# Substitutions in a minibinder against an Enterococcus hydrolase

The target is an alpha/beta hydrolase family protein from Enterococcus.

Target sequence: MKKKIPCLTHINRSDDTVLICLHGGPKYHYNHEYLDLIFDFYHNFNNICLVNFPGSTGYSQKYENELIGNGGVVDVEAVKSVVSYYDSQGFKIKIYGESYGAYIAICLSQFINFSIARIVSVSGFTNLFYMYLCSDSRNLIEKYFSDYRKFSPEKNLAMKGFCCKVLNLLSNKVE

Starting minibinder: MSYEISPELRATAHFVDNDGQPRTITAPEPAADEDAARRAAARIVSDNIPLTPKVIDEDGNEVPV

Structure prediction before any mutation:
Amino acid sequence: MKKKIPCLTHINRSDDTVLICLHGGPKYHYNHEYLDLIFDFYHNFNNICLVNFPGSTGYSQKYENELIGNGGVVDVEAVKSVVSYYDSQGFKIKIYGESYGAYIAICLSQFINFSIARIVSVSGFTNLFYMYLCSDSRNLIEKYFSDYRKFSPEKNLAMKGFCCKVLNLLSNKVE
Amino acid sequence: MSYEISPELRATAHFVDNDGQPRTITAPEPAADEDAARRAAARIVSDNIPLTPKVIDEDGNEVPV
Repeated sequence: MKKKIPCLTHINRSDDTVLICLHGGPKYHYNHEYLDLIFDFYHNFNNICLVNFPGSTGYSQKYENELIGNGGVVDVEAVKSVVSYYDSQGFKIKIYGESYGAYIAICLSQFINFSIARIVSVSGFTNLFYMYLCSDSRNLIEKYFSDYRKFSPEKNLAMKGFCCKVLNLLSNKVE
Repeated sequence: MSYEISPELRATAHFVDNDGQPRTITAPEPAADEDAARRAAARIVSDNIPLTPKVIDEDGNEVPV
């Protein structure tokens, strides 16, 4: 059966730009209370979509477990489907991602067409092996990723760069 | 949407609601500092824009919630 991706949206269509937001964790979820925490990133937008991609809490244990061993695949494909929806609706796409969500956003920059105008990455990462060896995120890498080389975008970014503008905030270093 | 902070540190937020109507809401009290005024603007926006559930399938189509 087709995978379903739950989102929380505010779409008024007063302009043609949507901000797609991707939370960190990844064991977390967007809800109404979260808007205050990300105000600095969404306040200039009239259309926002908060994506609770596979692995998010708040739905089912089965949905949380979908990301185990499938990082870089099920999550990226889910958000790509959300991007495809808004592109088909005529929106210019901008993406905000925090931590794990920033990883997803950066991965998407390798598959996007020109309709994705910008990515904002907060505390993101691109090298899973470095995260495994040199950071407190080792357990995250072991839990969610089956192959750190295959699902690390850093090689493609070093060769090709980003296909859209990416703004990295808070740190350009793996934390 | 947008916001401004008066010299008296009163936050005003401008946004368009889900019905396409422009809204302007000003905080009832001045804030203690600019960060508090910014947070007041954030609170106005978050309190007044609803979040609507939406489900999108793997083919990029909207489906029933």

All structures and outcomes here are computed predictions, and none has been measured.

## 1. D59->E + E62->K

This variant does essentially nothing to predicted binding relative to the parent sequence, meaning the best design so far. Both positions lie in the binder's C-terminal loop. E59 preserves the aspartate's salt bridge to target K2, while K62 still rests against target Y85 but loses the hydrogen bond to it. That bond appears dispensable here. Neither substitution is carried forward.

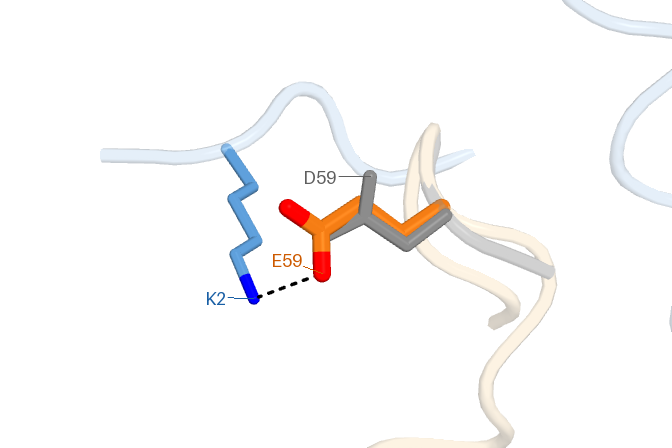
D59->E beside target K2, with the old side chain in gray, the new one in orange and the target in blue. Only one of the repeated predictions is pictured each time, with dashes for its possible hydrogen bonds; the text counts only contacts that most of the models share.

## 2. M1->Y + E58->N

After M1->Y + E58->N, the binder is predicted to bind more loosely. At the N-terminus, tyrosine exchanges contacts with target Y42 and N46 for F39, N44 and F45, staying beside H43. In the C-terminal loop, N58 keeps its backbone hydrogen bonds but loses the glutamate's contact with target K2 and its side-chain bond to the target K3 backbone. The shorter reach may be responsible, though neither substitution is isolated. Both are dropped.

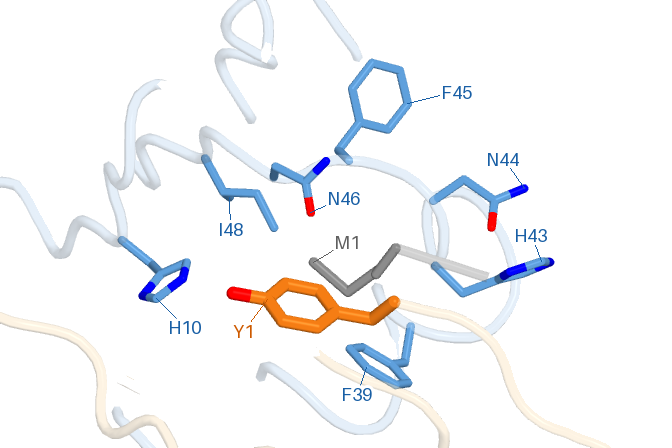
M1->Y with target F39, H43, N44, F45 and N46.

## 3. V16->I + E58->Y

The model suggests that V16->I + E58->Y leaves recognition of the target about the same. In the binder's second strand, V16 leans on target N12, whereas isoleucine only grazes that area. Y58 gives up the hydrogen bonds to target K3 but lies against target K3, I5, E77 and A78. The ring's broader surface may compensate for the lost bonds. The parent sequence stays.

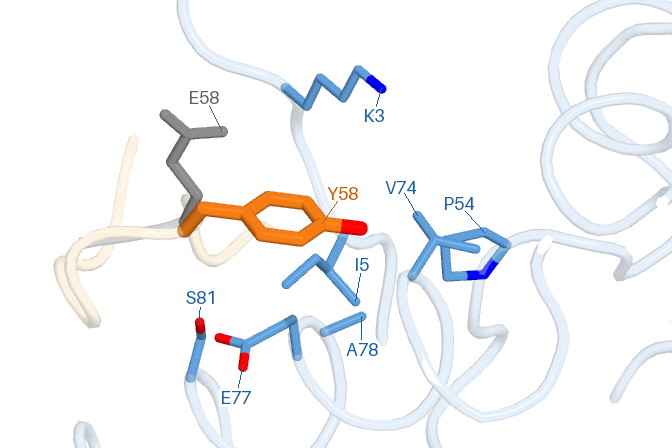
E58->Y with target K3, I5, E77, A78 and S81.

## 4. M1->R + L51->E

With M1->R + L51->E, predicted affinity falls sharply, and the model cannot place the binder reliably. In the parent sequence, M1 touches target Y42 and H43, and L51, in the loop before the fourth strand, nestles among target L8, T9, H32 and L50. A carboxylate would be costly to bury in such a leucine-rich site, although R1 may also contribute. The variant is discarded.

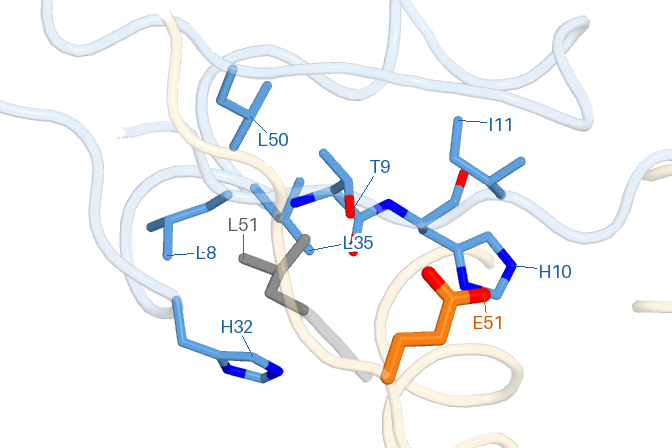
L51->E laid onto the earlier design's pose, near target L8, T9, H32 and L50.

## 5. R43->Y + S46->R

By the model's account, R43->Y + S46->R is a gain for binding. Both positions are on the binder's helix. Y43 surrenders the salt bridge to target D36 but remains against that residue. R46, replacing a serine that hardly reaches the target, takes over the bridge, contacts target L35 and hydrogen bonds through its backbone to target H32.

The charge pair thus moves about one helical turn, plausibly to a position where arginine's long chain also finds surface to cover. The two substitutions enter the parent sequence together.

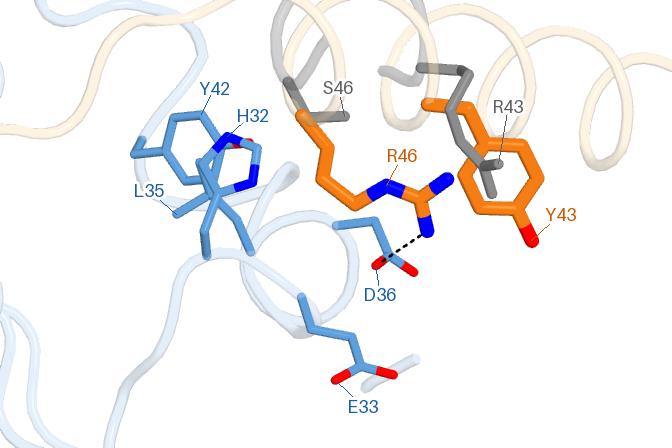
S46->R and R43->Y with target H32, E33, L35 and D36.

## 6. A42->G + P50->R

For A42->G + P50->R, predicted affinity improves. In the helix, glycine removes the methyl group that meets target D36 and F39. In the following loop, R50 only brushes the target, losing proline's contact and backbone hydrogen bond with target H10. Binder R46 gains contact with target E33, so the helix may settle differently, but the contacts do not really explain the improvement. Both substitutions are carried forward.

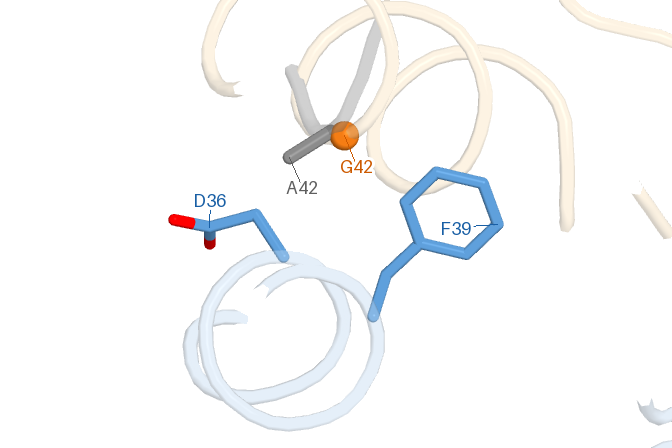
A42->G beside target D36 and F39.

## 7. R38->E + I56->T

This variant greatly reduces predicted binding, and no dependable complex emerges. In the parent sequence, R38 on the helix forms a salt bridge with target D40, which glutamate would be expected to repel. I56, in the fourth strand, pairs its backbone with target I5 and rests on target V82 and Y85, a hydrophobic surface that the smaller, polar threonine would cover less well. Either change could account for the loss, and neither is kept.

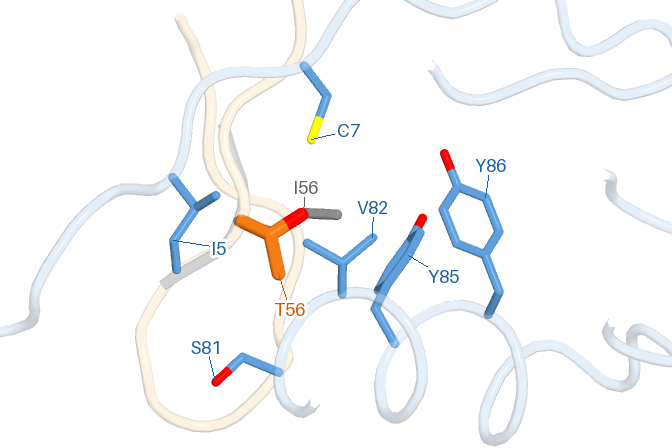
I56->T with target I5, V82 and Y85.

## 8. V55->Q + E58->N

After V55->Q + E58->N, looser binding is expected. Q55, in the fourth strand, touches target K4 just as valine does. N58 again loses target K2 and the side-chain hydrogen bond to target K3. Both asparagine variants fare worse while the tyrosine variant holds level, suggesting that position 58 needs enough side chain to engage the target. The parent sequence is unchanged.

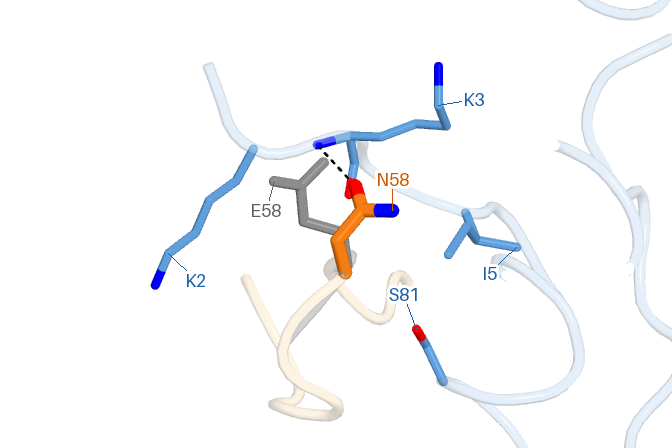
E58->N with target K2, K3, I5 and S81.

## 9. R46->Y + L51->D

The model suggests that R46->Y + L51->D severely hinders recognition, and it finds no convincing arrangement for the complex. Tyrosine cannot reproduce the salt bridge from helix residue R46 to target D36. Aspartate puts a charge where L51 meets target L8 and H32, echoing the glutamate in variant 4. Both changes plausibly hurt, and both are rejected.

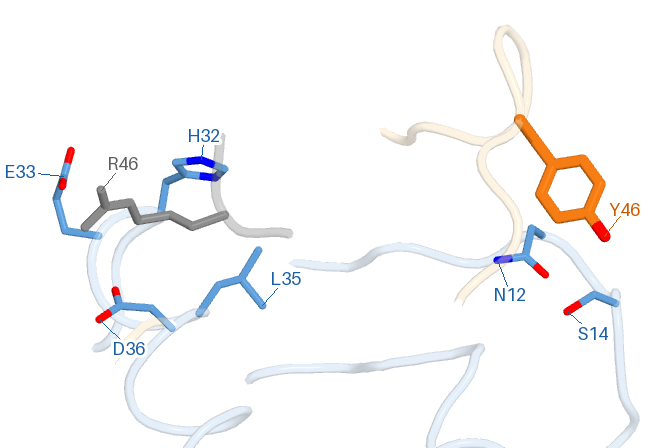
R46->Y laid onto the earlier design's pose, near target H32, E33, L35 and D36.

## 10. N18->D + E62->Y

With N18->D + E62->Y, computed affinity falls. In the loop after the second strand, D18 turns a glancing contact with target H10 into a hydrogen bond. Y62 stays against target Y85 but loses the glutamate's hydrogen bond. Since variant 1 loses the same bond without penalty, the contacts leave this decline unexplained. The pair is set aside.

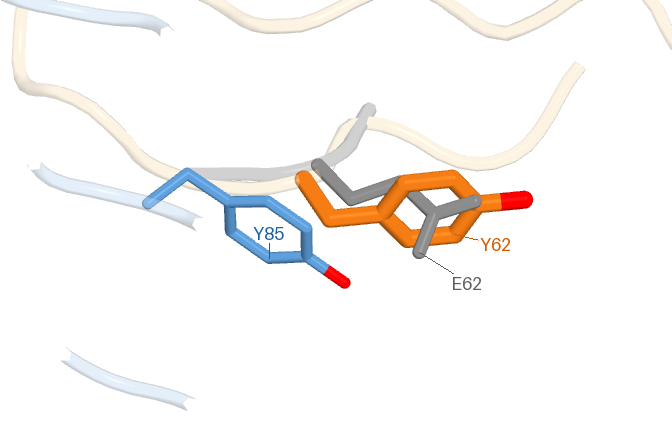
E62->Y beside target Y85.

## 11. V16->A + K54->V

In the calculation, V16->A + K54->V is a large loss for binding. A16 retains a backbone hydrogen bond to target H10 but no longer reaches target N12. In the fourth strand, V54 keeps the backbone pairing with target C7, while its side chain touches C7 in place of lysine's partner, target T9. Shortening both side chains may leave this edge of the interface poorly covered. The parent sequence stands.

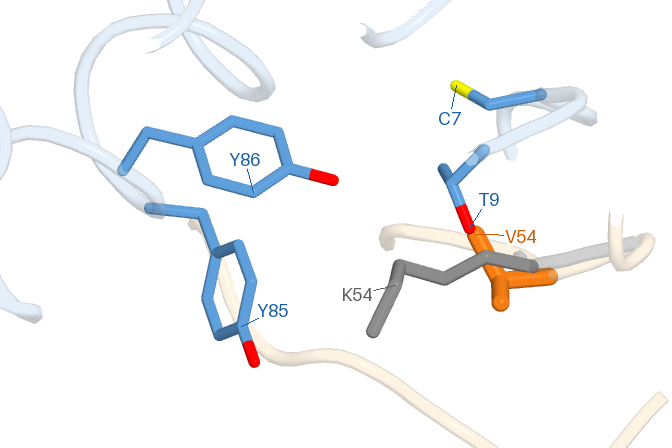
K54->V with target C7, T9, Y85 and Y86.

## 12. I49->L + V63->L

For I49->L + V63->L, predicted affinity worsens greatly. In the loop after the helix, I49 touches target H10 and L35 and hydrogen bonds through its backbone to target H32. Leucine keeps only the H10 contact. Near the C-terminus, L63 meets target K4 as valine does. The visible losses point to position 49, where branching close to the backbone may matter as much as hydrophobicity. Neither leucine is adopted.

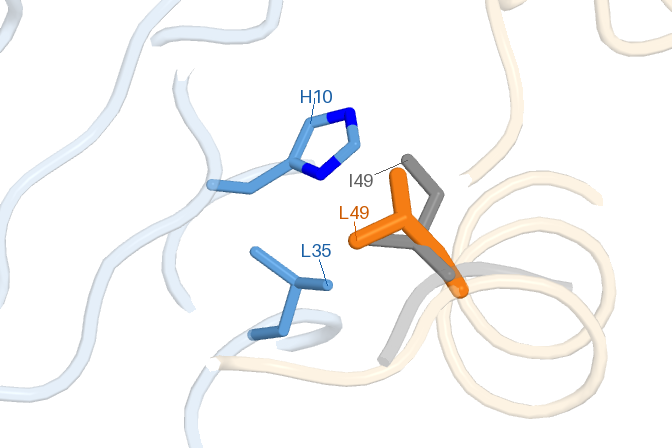
I49->L with target H10 and L35.

## 13. R38->K + K54->M

This variant markedly reduces predicted binding. K38 retains the helix's positive charge but makes no lasting contact, so the salt bridge to target D40 disappears. Arginine's longer reach and broad guanidinium group may be needed. M54 preserves lysine's contacts with target C7 and T9, yet farther along the chain binder D57 leaves target K2 and binder E58 loses its hydrogen bonds to target K3. The blame cannot be divided, and both substitutions are dropped.

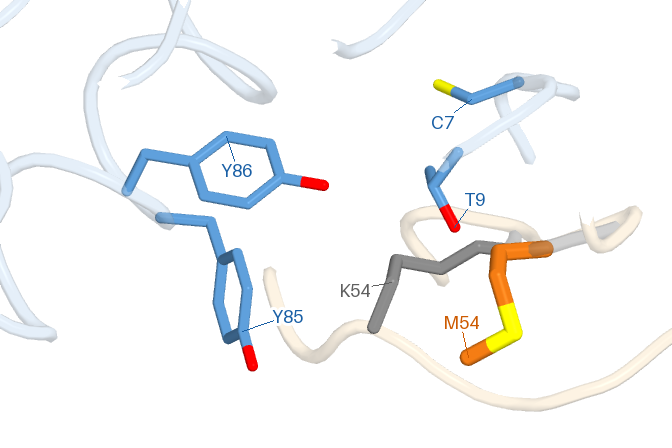
K54->M with target C7, T9, Y85 and Y86.

## 14. D17->E + D59->Q

After D17->E + D59->Q, the modelled binder holds the target more loosely. Position 17, in the second strand, only skims the target with either acid. Neutral Q59 forfeits the salt bridge to target K2, and binder D57 also loses touch with that lysine. Because glutamate at 59 is tolerated in variant 1, charge seems more important there than length. The variant is not retained.

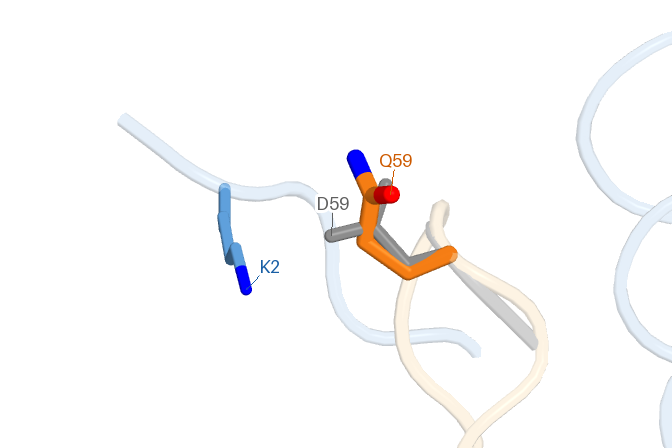
D59->Q beside target K2.

## 15. R38->N + I56->W

The model suggests that R38->N + I56->W strongly hinders recognition. N38 touches target H43 and abandons the salt bridge to target D40. W56 keeps isoleucine's contacts and extends to target C7, T9, C49 and Y86, but binder E62 loses its hold on target Y85, perhaps displaced by the bulky ring. The wider contact evidently does not offset what is lost. The parent sequence remains.

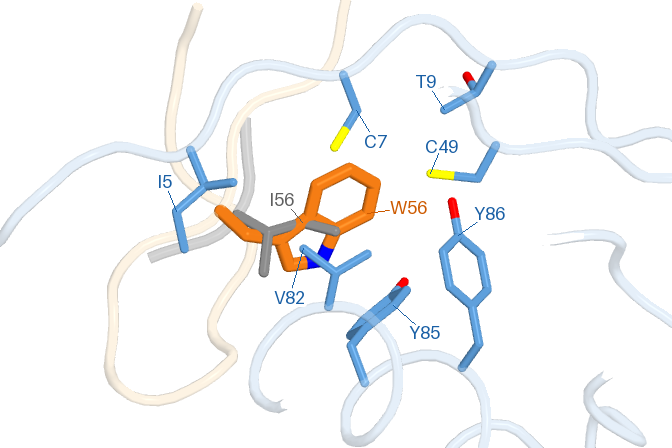
I56->W with target I5, C7, T9, C49, V82, Y85 and Y86.

## 16. R46->L + L51->R

With R46->L + L51->R, predicted affinity falls steeply, and the binder's placement becomes uncertain. Leucine on the helix cannot form a salt bridge with target D36, and arginine brings a bulky cation to the site beside target L8 and H32. Every variant with a charge at 51, of either sign, loses its reliable pose, although each carries a second substitution. This one is also discarded.

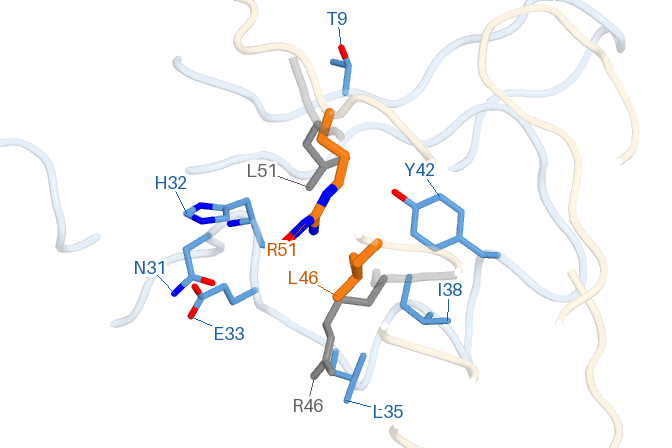
L51->R and R46->L laid onto the earlier design's pose, near target T9, H32, E33 and L35.

## What the target asks of a binder

The best design is variant 6, which carries A42->G + R43->Y + S46->R + P50->R. It is predicted to bind far better than the starting minibinder, with a confidently modelled interface.

Final sequence: MSYEISPELRATAHFVDNDGQPRTITAPEPAADEDAARRAAGYIVRDNIRLTPKVIDEDGNEVPV

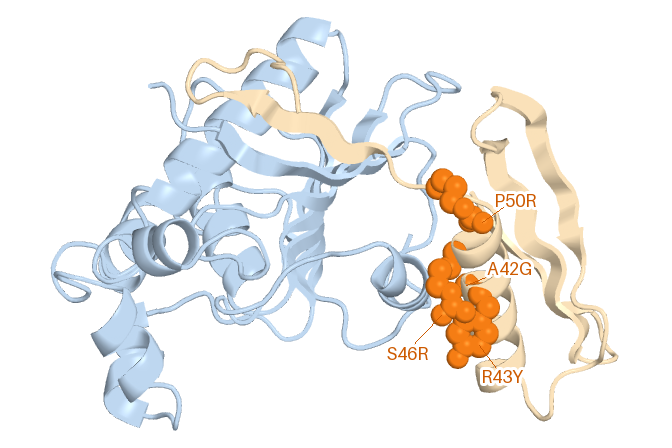
The whole final complex, with the target in pale blue, the binder in pale orange and the side chains that differ from the start as orange spheres.

The predictions favor a binder strand that pairs with the target's N-terminal strand, binder T52, K54 and I56 bonding backbone to backbone with target T9, C7 and I5. Beside it, they favor arginines at helix positions 38 and 46, facing target D40 and D36. Hydrophobic side chains of the right shape complete the core: binder I49 against target H10 and L35, L51 against target L8 and H32, and I56 against target V82 and Y85. In the binder's tail, the model prefers an acid at 59 for target K2 and a substantial side chain, glutamate or tyrosine, at 58.

The predictions disfavor charge at binder position 51, asparagine at 58, and replacement of R38, R46, I49, K54 or I56, even where the exchange looks conservative. Since substitutions always come in pairs, these preferences are inferences, best supported where different variants at one position agree.